Recognizing a strand surface on a DUF2917 protein

A surface built from β-strands poses a chemical problem for a helical partner. Where the strands carry glycine and valine, they offer little relief to grip, and where they carry charged or polar groups, a binder that displaces water has to supply something in its place. The DUF2917 domain-containing protein from Geobacteraceae presents both kinds of surface, and the binder considered here is a minibinder of 89 residues. All the structures and binding outcomes that follow come from computation, and none has been measured.

The target sequence, which may be one domain of the protein: MEIGLDNGAVLGIDGRGQGFVLRCLAGCLWVTRGDGRDYFIKAGKTMEFGRSDSVVVEAWGEARVLFVTPVGKEREGIVAPAWHLVSTP

The starting binder: MSELEREIREEIRKEYERAERIINSFSSPKMRLDAARHGARRAHMLLTEKFGASPEEVARLINEFLKENGYNYKVNKEGYIEGPPFKAQ

Predicted complex (target, then binder):
């Protein structure tokens, strides 16, 4: 799933027992993981998260993010990660 | 230098107003905690870089703000919350 983010927009993601992948398609993503560490994902880069992970993603500049679940999981009926876009008007 | 500190304190206030809006957008305690960590780290990082101020001084000013505004947690010198955030009692 592809999501467009305005500068400073925030996306919350909870894996809910399932791993997920973020790929930055444009701009820069600043990611805070539930372990308290933070990471930058620049355009063209990908970061993988495990089943116990949750993240808060903030766009630095206008960004686009590709949110991906592991291949084949849809066939197994596994619950997709929860995500929530926060607008900062 | 009180002029610089005044500017930093004003920016801390603005950052925490934003952080509260984001925290309050999540209903999940897990995501609210993640959002609080995100906001604290963002404030420290932005202010350290924007003003060229020492990480220790920025953390001190953030902790003064937190105490003055009824928060019951602190940040360390890198801007990470020490332990889980506690609700105001």

In the starting model, the binder's first helix and the loop after it lay I22 and F26 over a largely nonpolar patch that includes target V10, G12 and V86. The second helix carries H38, R41, R42 and M45, which gather around target W30. Binder R18 and R42 form salt bridges with target E58, and binder R41 with target D38. Farther along the chain, binder Y80 meets the target loop at G36. Each mutation is made in the binder and judged against the baseline, the best design up to that point.

The R42K mutant is about as good a predicted binder as the starting design. Lysine, like arginine, packs against target W30 and forms a salt bridge with target E58, which suggests that a positive charge on a long aliphatic stem is enough here. Nearby, binder H38 loses its contact with target T32 at no evident net cost. The baseline keeps arginine.

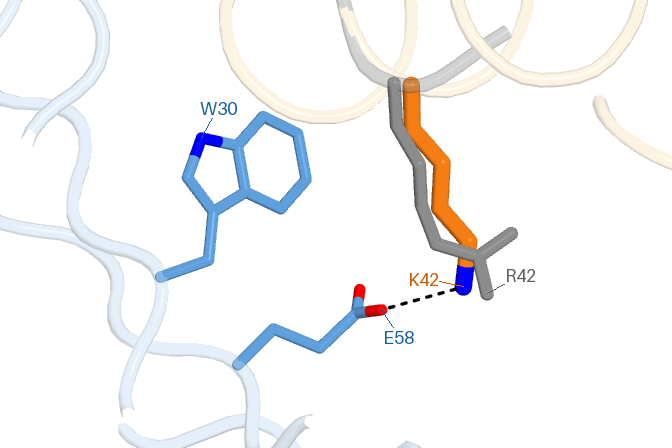
R42K beside target W30 and E58, with the old side chain in gray, the new one in orange and the target residues in blue. Dashes in these pictures mark polar contacts in a single prediction; only those that persist from model to model count as bonds in the text.

H38L gives a much poorer predicted binder. The histidine, on the second helix, packs against target W30, T32 and V56 and hydrogen-bonds to T32 and E58. Leucine retains only the packing on W30 and T32. The likely penalty is that it places hydrocarbon near polar groups, notably the E58 carboxylate, without being able to bond to them. Histidine stays.

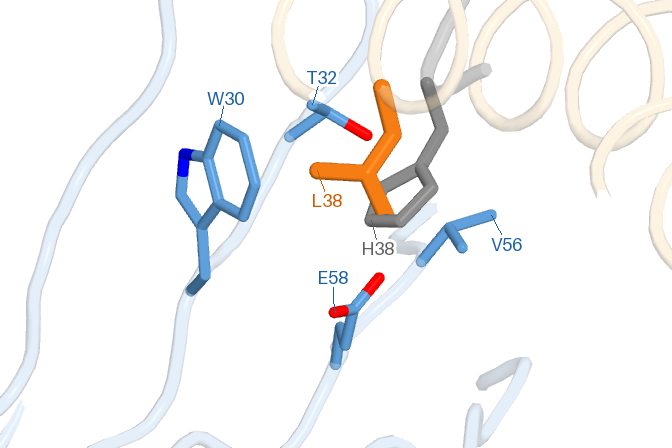
H38L with target W30, T32, V56 and E58.

With M31Y, the design is a far poorer predicted binder. Methionine, early in the second helix, rests on target G12. Tyrosine reaches target I13, D14 and S54 and hydrogen-bonds to the backbone of I13 and D14 and to the D14 side chain, while binder D34 loses its hydrogen bond to S54. The added contacts do not explain the decline, though a rigid ring may fit this spot less easily than a flexible chain. The mutation is set aside.

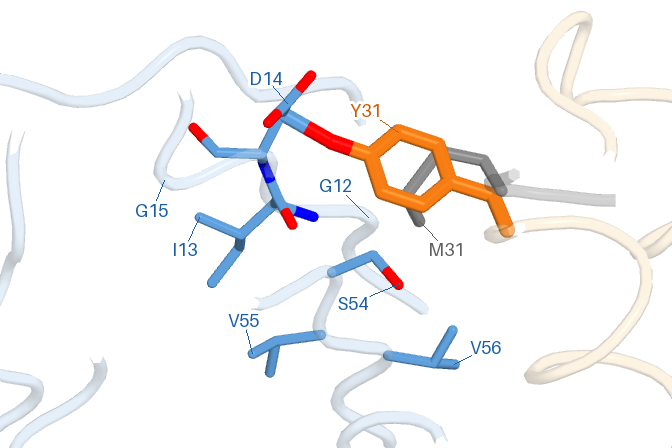
M31Y among target G12, I13, D14 and S54.

F26W makes the design neither a better nor a poorer predicted binder. In the loop after the first helix, phenylalanine covers target G12, H84 and V86, and tryptophan extends that coverage to target V10 and V56. Glycine leaves room on a strand for a flat ring, and the space apparently accepts the larger one without rewarding it. Phenylalanine is retained.

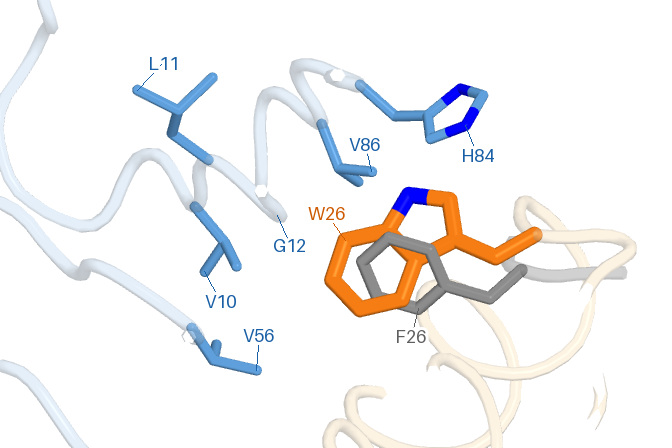
F26W over target V10, G12, V56, H84 and V86.

The D34H mutant is a better predicted binder. Aspartate on the second helix hydrogen-bonds to target S54, whereas histidine packs against that residue, and binder M31 and Y80 gain contact with target I13 and R37, respectively. A carboxylate is costly to strip of water, so a mostly neutral ring may be worth more here than the lost bond. This mutant becomes the baseline.

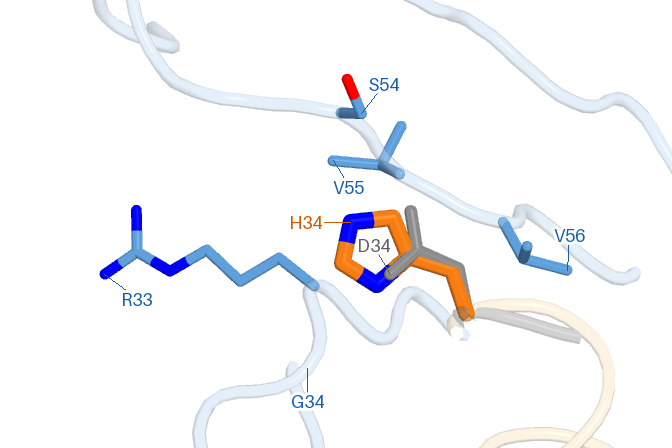
D34H near target R33, G34 and S54.

Y80F, made on top of H34, yields a better predicted binder. Both rings pack from a binder loop onto target G36 and R37, but phenylalanine lacks the hydroxyl that hydrogen-bonds to target D38. That bond seems dispensable, perhaps because water serves the carboxylate equally well, although the contacts do not show why removing it should help. F80 joins H34 in the baseline.

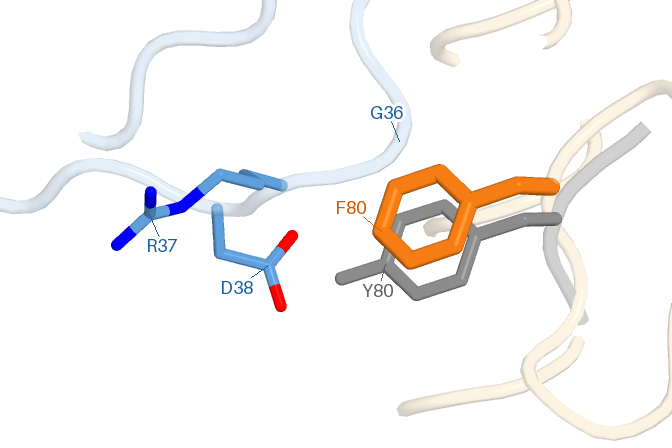
Y80F against target G36, R37 and D38.

H38Y produces a poorer predicted binder. Tyrosine keeps a hydrogen bond to target E58 and packs on target V10, W30, V56 and E58, but no longer engages T32. Retaining the bond to E58 may be why it fares less badly than leucine. Since R42K and F26W also lose the T32 contact without harm, the longer ring's fit may matter more than that loss alone. The baseline is unchanged.

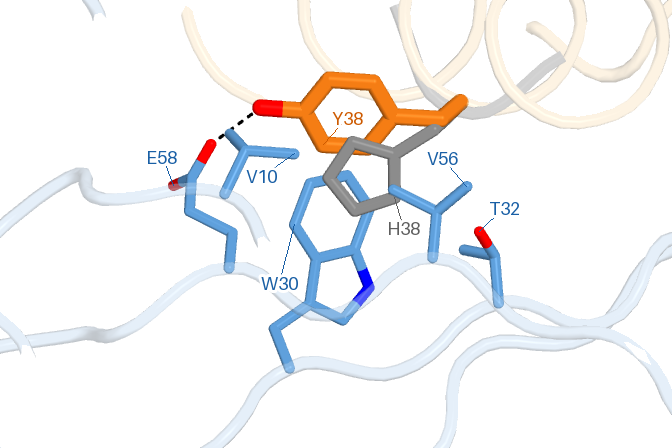
H38Y with target V10, W30, T32, V56 and E58.

The N24S mutant is a poorer predicted binder. Neither asparagine nor serine at this position in the first helix makes lasting contact with the target. Binder R37 does lose its packing on target G34, but the contacts offer no clear link between that change and the mutation. Asparagine is kept.

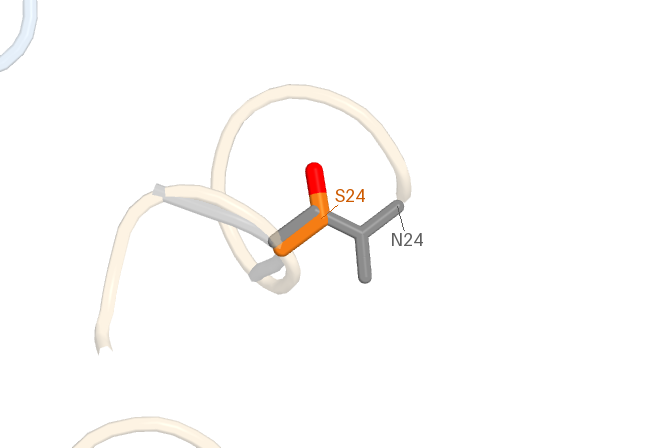
N24S, with no target residue near enough to be drawn.

Introducing R21K makes the design a poorer predicted binder. Both side chains project from the first helix, carry a positive charge and only graze target P89, so the interface does not account for the difference. The exchange that is harmless at binder position 42 is costly here, and R21 remains.

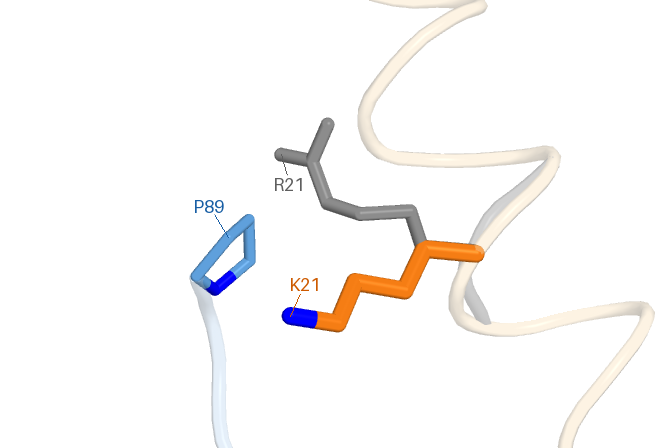
R21K next to target P89.

R37D results in a better predicted binder. In the baseline, this arginine on the second helix packs against target G34, while the shorter aspartate merely brushes T32 and G34. Binder F86 now packs on G34, and binder H34 gains contact with target R33. Removing the long side chain plausibly lets these rings settle against the target loop, and a negative charge may also suit the neighborhood of target R33. The baseline now carries H34, D37 and F80.

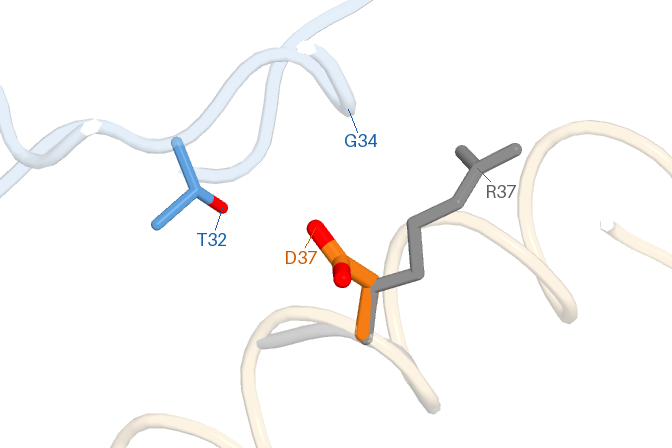
R37D beside target T32 and G34.

The F26S mutant is a poorer predicted binder. Phenylalanine lies on target G12 and H84 in this baseline, and serine holds no persistent contact with the target. Binder I22 picks up target V86, and binder H38 shifts from target T32 toward E58. Taken with the tolerance for tryptophan, the result suggests that this patch needs a large side chain to cover it. Phenylalanine stays.

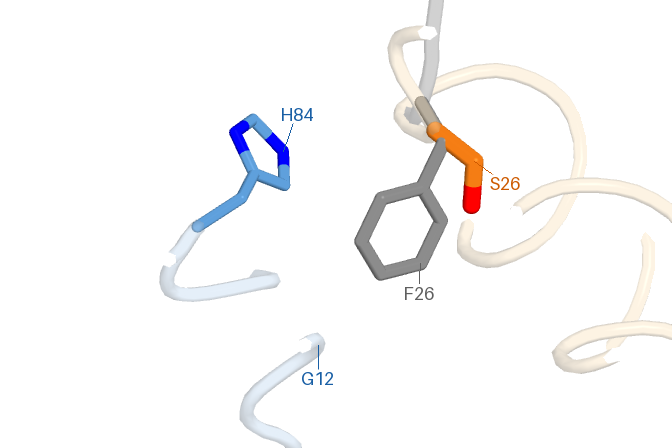
F26S with target G12 and H84.

M31Q leaves the design a poorer predicted binder. Methionine by now packs on target G12, I13 and D14, whereas glutamine makes only glancing contact with these and S54, and binder H34 loses touch with target R33. The two side chains are similar in length, but an amide gains less from leaving water than a thioether does. As tyrosine also does poorly, the position appears to favor a chain that is both nonpolar and flexible, and M31 is kept.

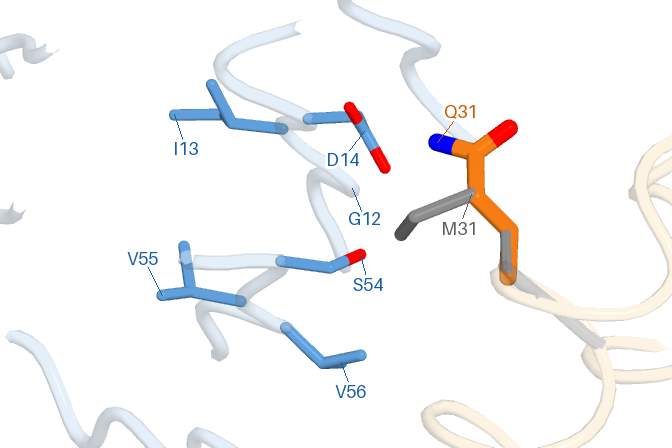
M31Q near target G12, I13, D14 and S54.

As a predicted binder, the I22V mutant is roughly level with the baseline. Valine on the first helix packs against target V10 and P89, just as isoleucine does. The extra carbon of isoleucine seems to add little to this hydrophobic contact, and the mutation is not carried forward.

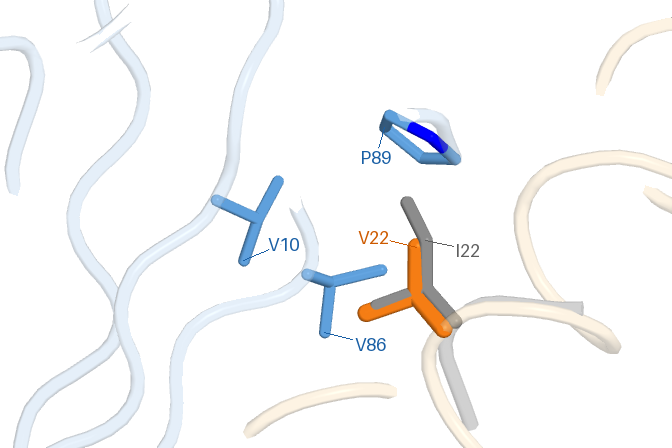
I22V with target V10, V86 and P89.

R41E gives a far poorer predicted binder. Arginine on the second helix packs on target W30 and forms a salt bridge with target D38. Glutamate still lies against W30 but brings its carboxylate close to that of D38. Replacing attraction with repulsion is the probable cause of so large a decline, and arginine is retained.

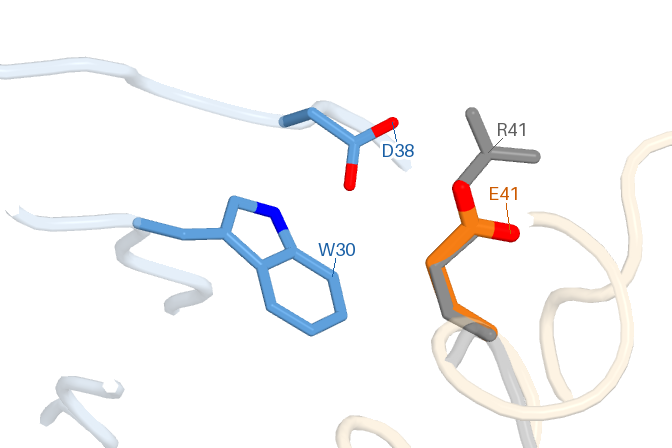
R41E alongside target W30 and D38.

With F86W, the design is an essentially equivalent predicted binder. Either ring packs from a binder loop onto target G34, and the indole finds no additional partner. A glycine offers little surface, which phenylalanine may already cover adequately. The baseline keeps F86.

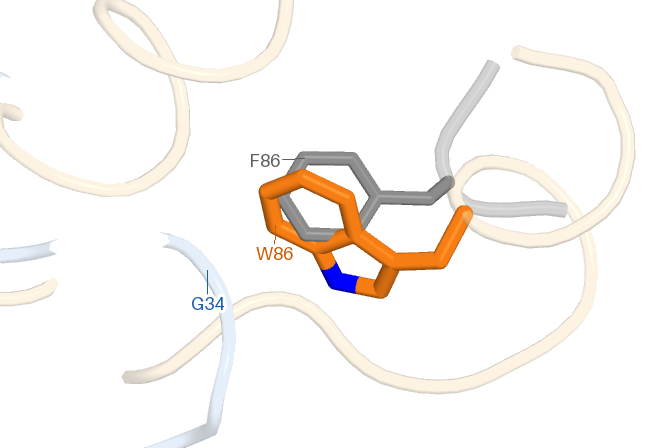
F86W against target G34.

The F80Y mutant, which restores the original tyrosine, is a predicted binder on a par with the baseline. The ring still packs on target G36 and R37, and tyrosine adds hydrogen bonds to the side chain and backbone of target D38. Phenylalanine's earlier advantage does not recur now that binder D37 is present, so it may depend on context. In neither comparison does bonding to D38 bring a net gain, and F80 stays.

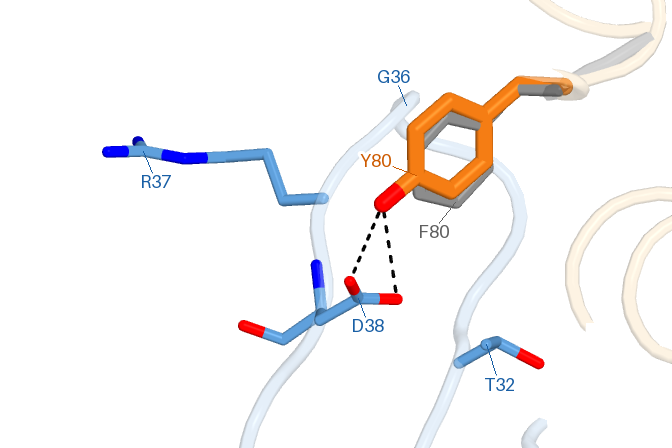
F80Y with target G36, R37 and D38.

R41S makes for a poorer predicted binder. Serine still touches target W30 but cannot form the salt bridge with target D38. The decline is smaller than with glutamate, as expected if losing the attraction carries one cost and introducing repulsion adds another. Arginine remains in the baseline.

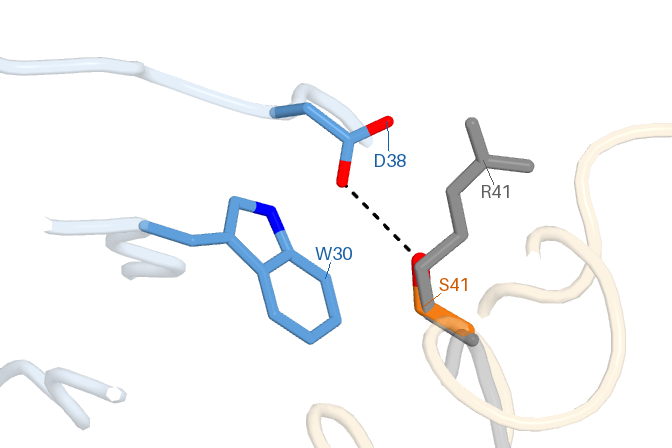
R41S near target W30 and D38.

The best design overall carries D34H, R37D and Y80F. It is a much better predicted binder than the starting design, and its interface is modelled with confidence.

Its sequence: MSELEREIREEIRKEYERAERIINSFSSPKMRLHAADHGARRAHMLLTEKFGASPEEVARLINEFLKENGYNYKVNKEGFIEGPPFKAQ

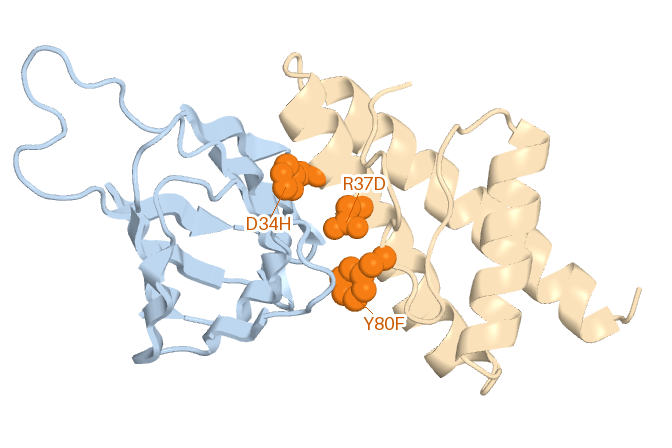
The whole final complex, with the target in pale blue, the binder in pale orange and the side chains that differ from the start as orange spheres.

On this target, the predictions favor a binder that surrounds target W30 and complements the acidic residues near it. Histidine is preferred at binder position 38, where it combines packing with hydrogen bonds to target T32 and E58. Position 41 favors arginine facing target D38, and position 42 accepts arginine or lysine facing target E58. Binder R18 and M45 also contact this region, though their contributions are untested.

Over the target's glycines and valines, the predictions favor nonpolar cover from the binder: an aromatic ring at 26, methionine at 31, and isoleucine or valine at 22. Toward the target loop that begins at R33, they favor histidine over aspartate at binder position 34 and aspartate over arginine at 37, with aromatic rings at 80 and 86. Binder R21 and N24 are best left alone, for reasons the contacts do not reveal.

The changes to avoid, on these predictions, are a negative charge facing target D38, leucine or tyrosine at binder position 38, tyrosine or glutamine at 31, and serine at 26 or 41. Larger rings and additional hydrogen bonds bring no predicted benefit merely by adding contacts.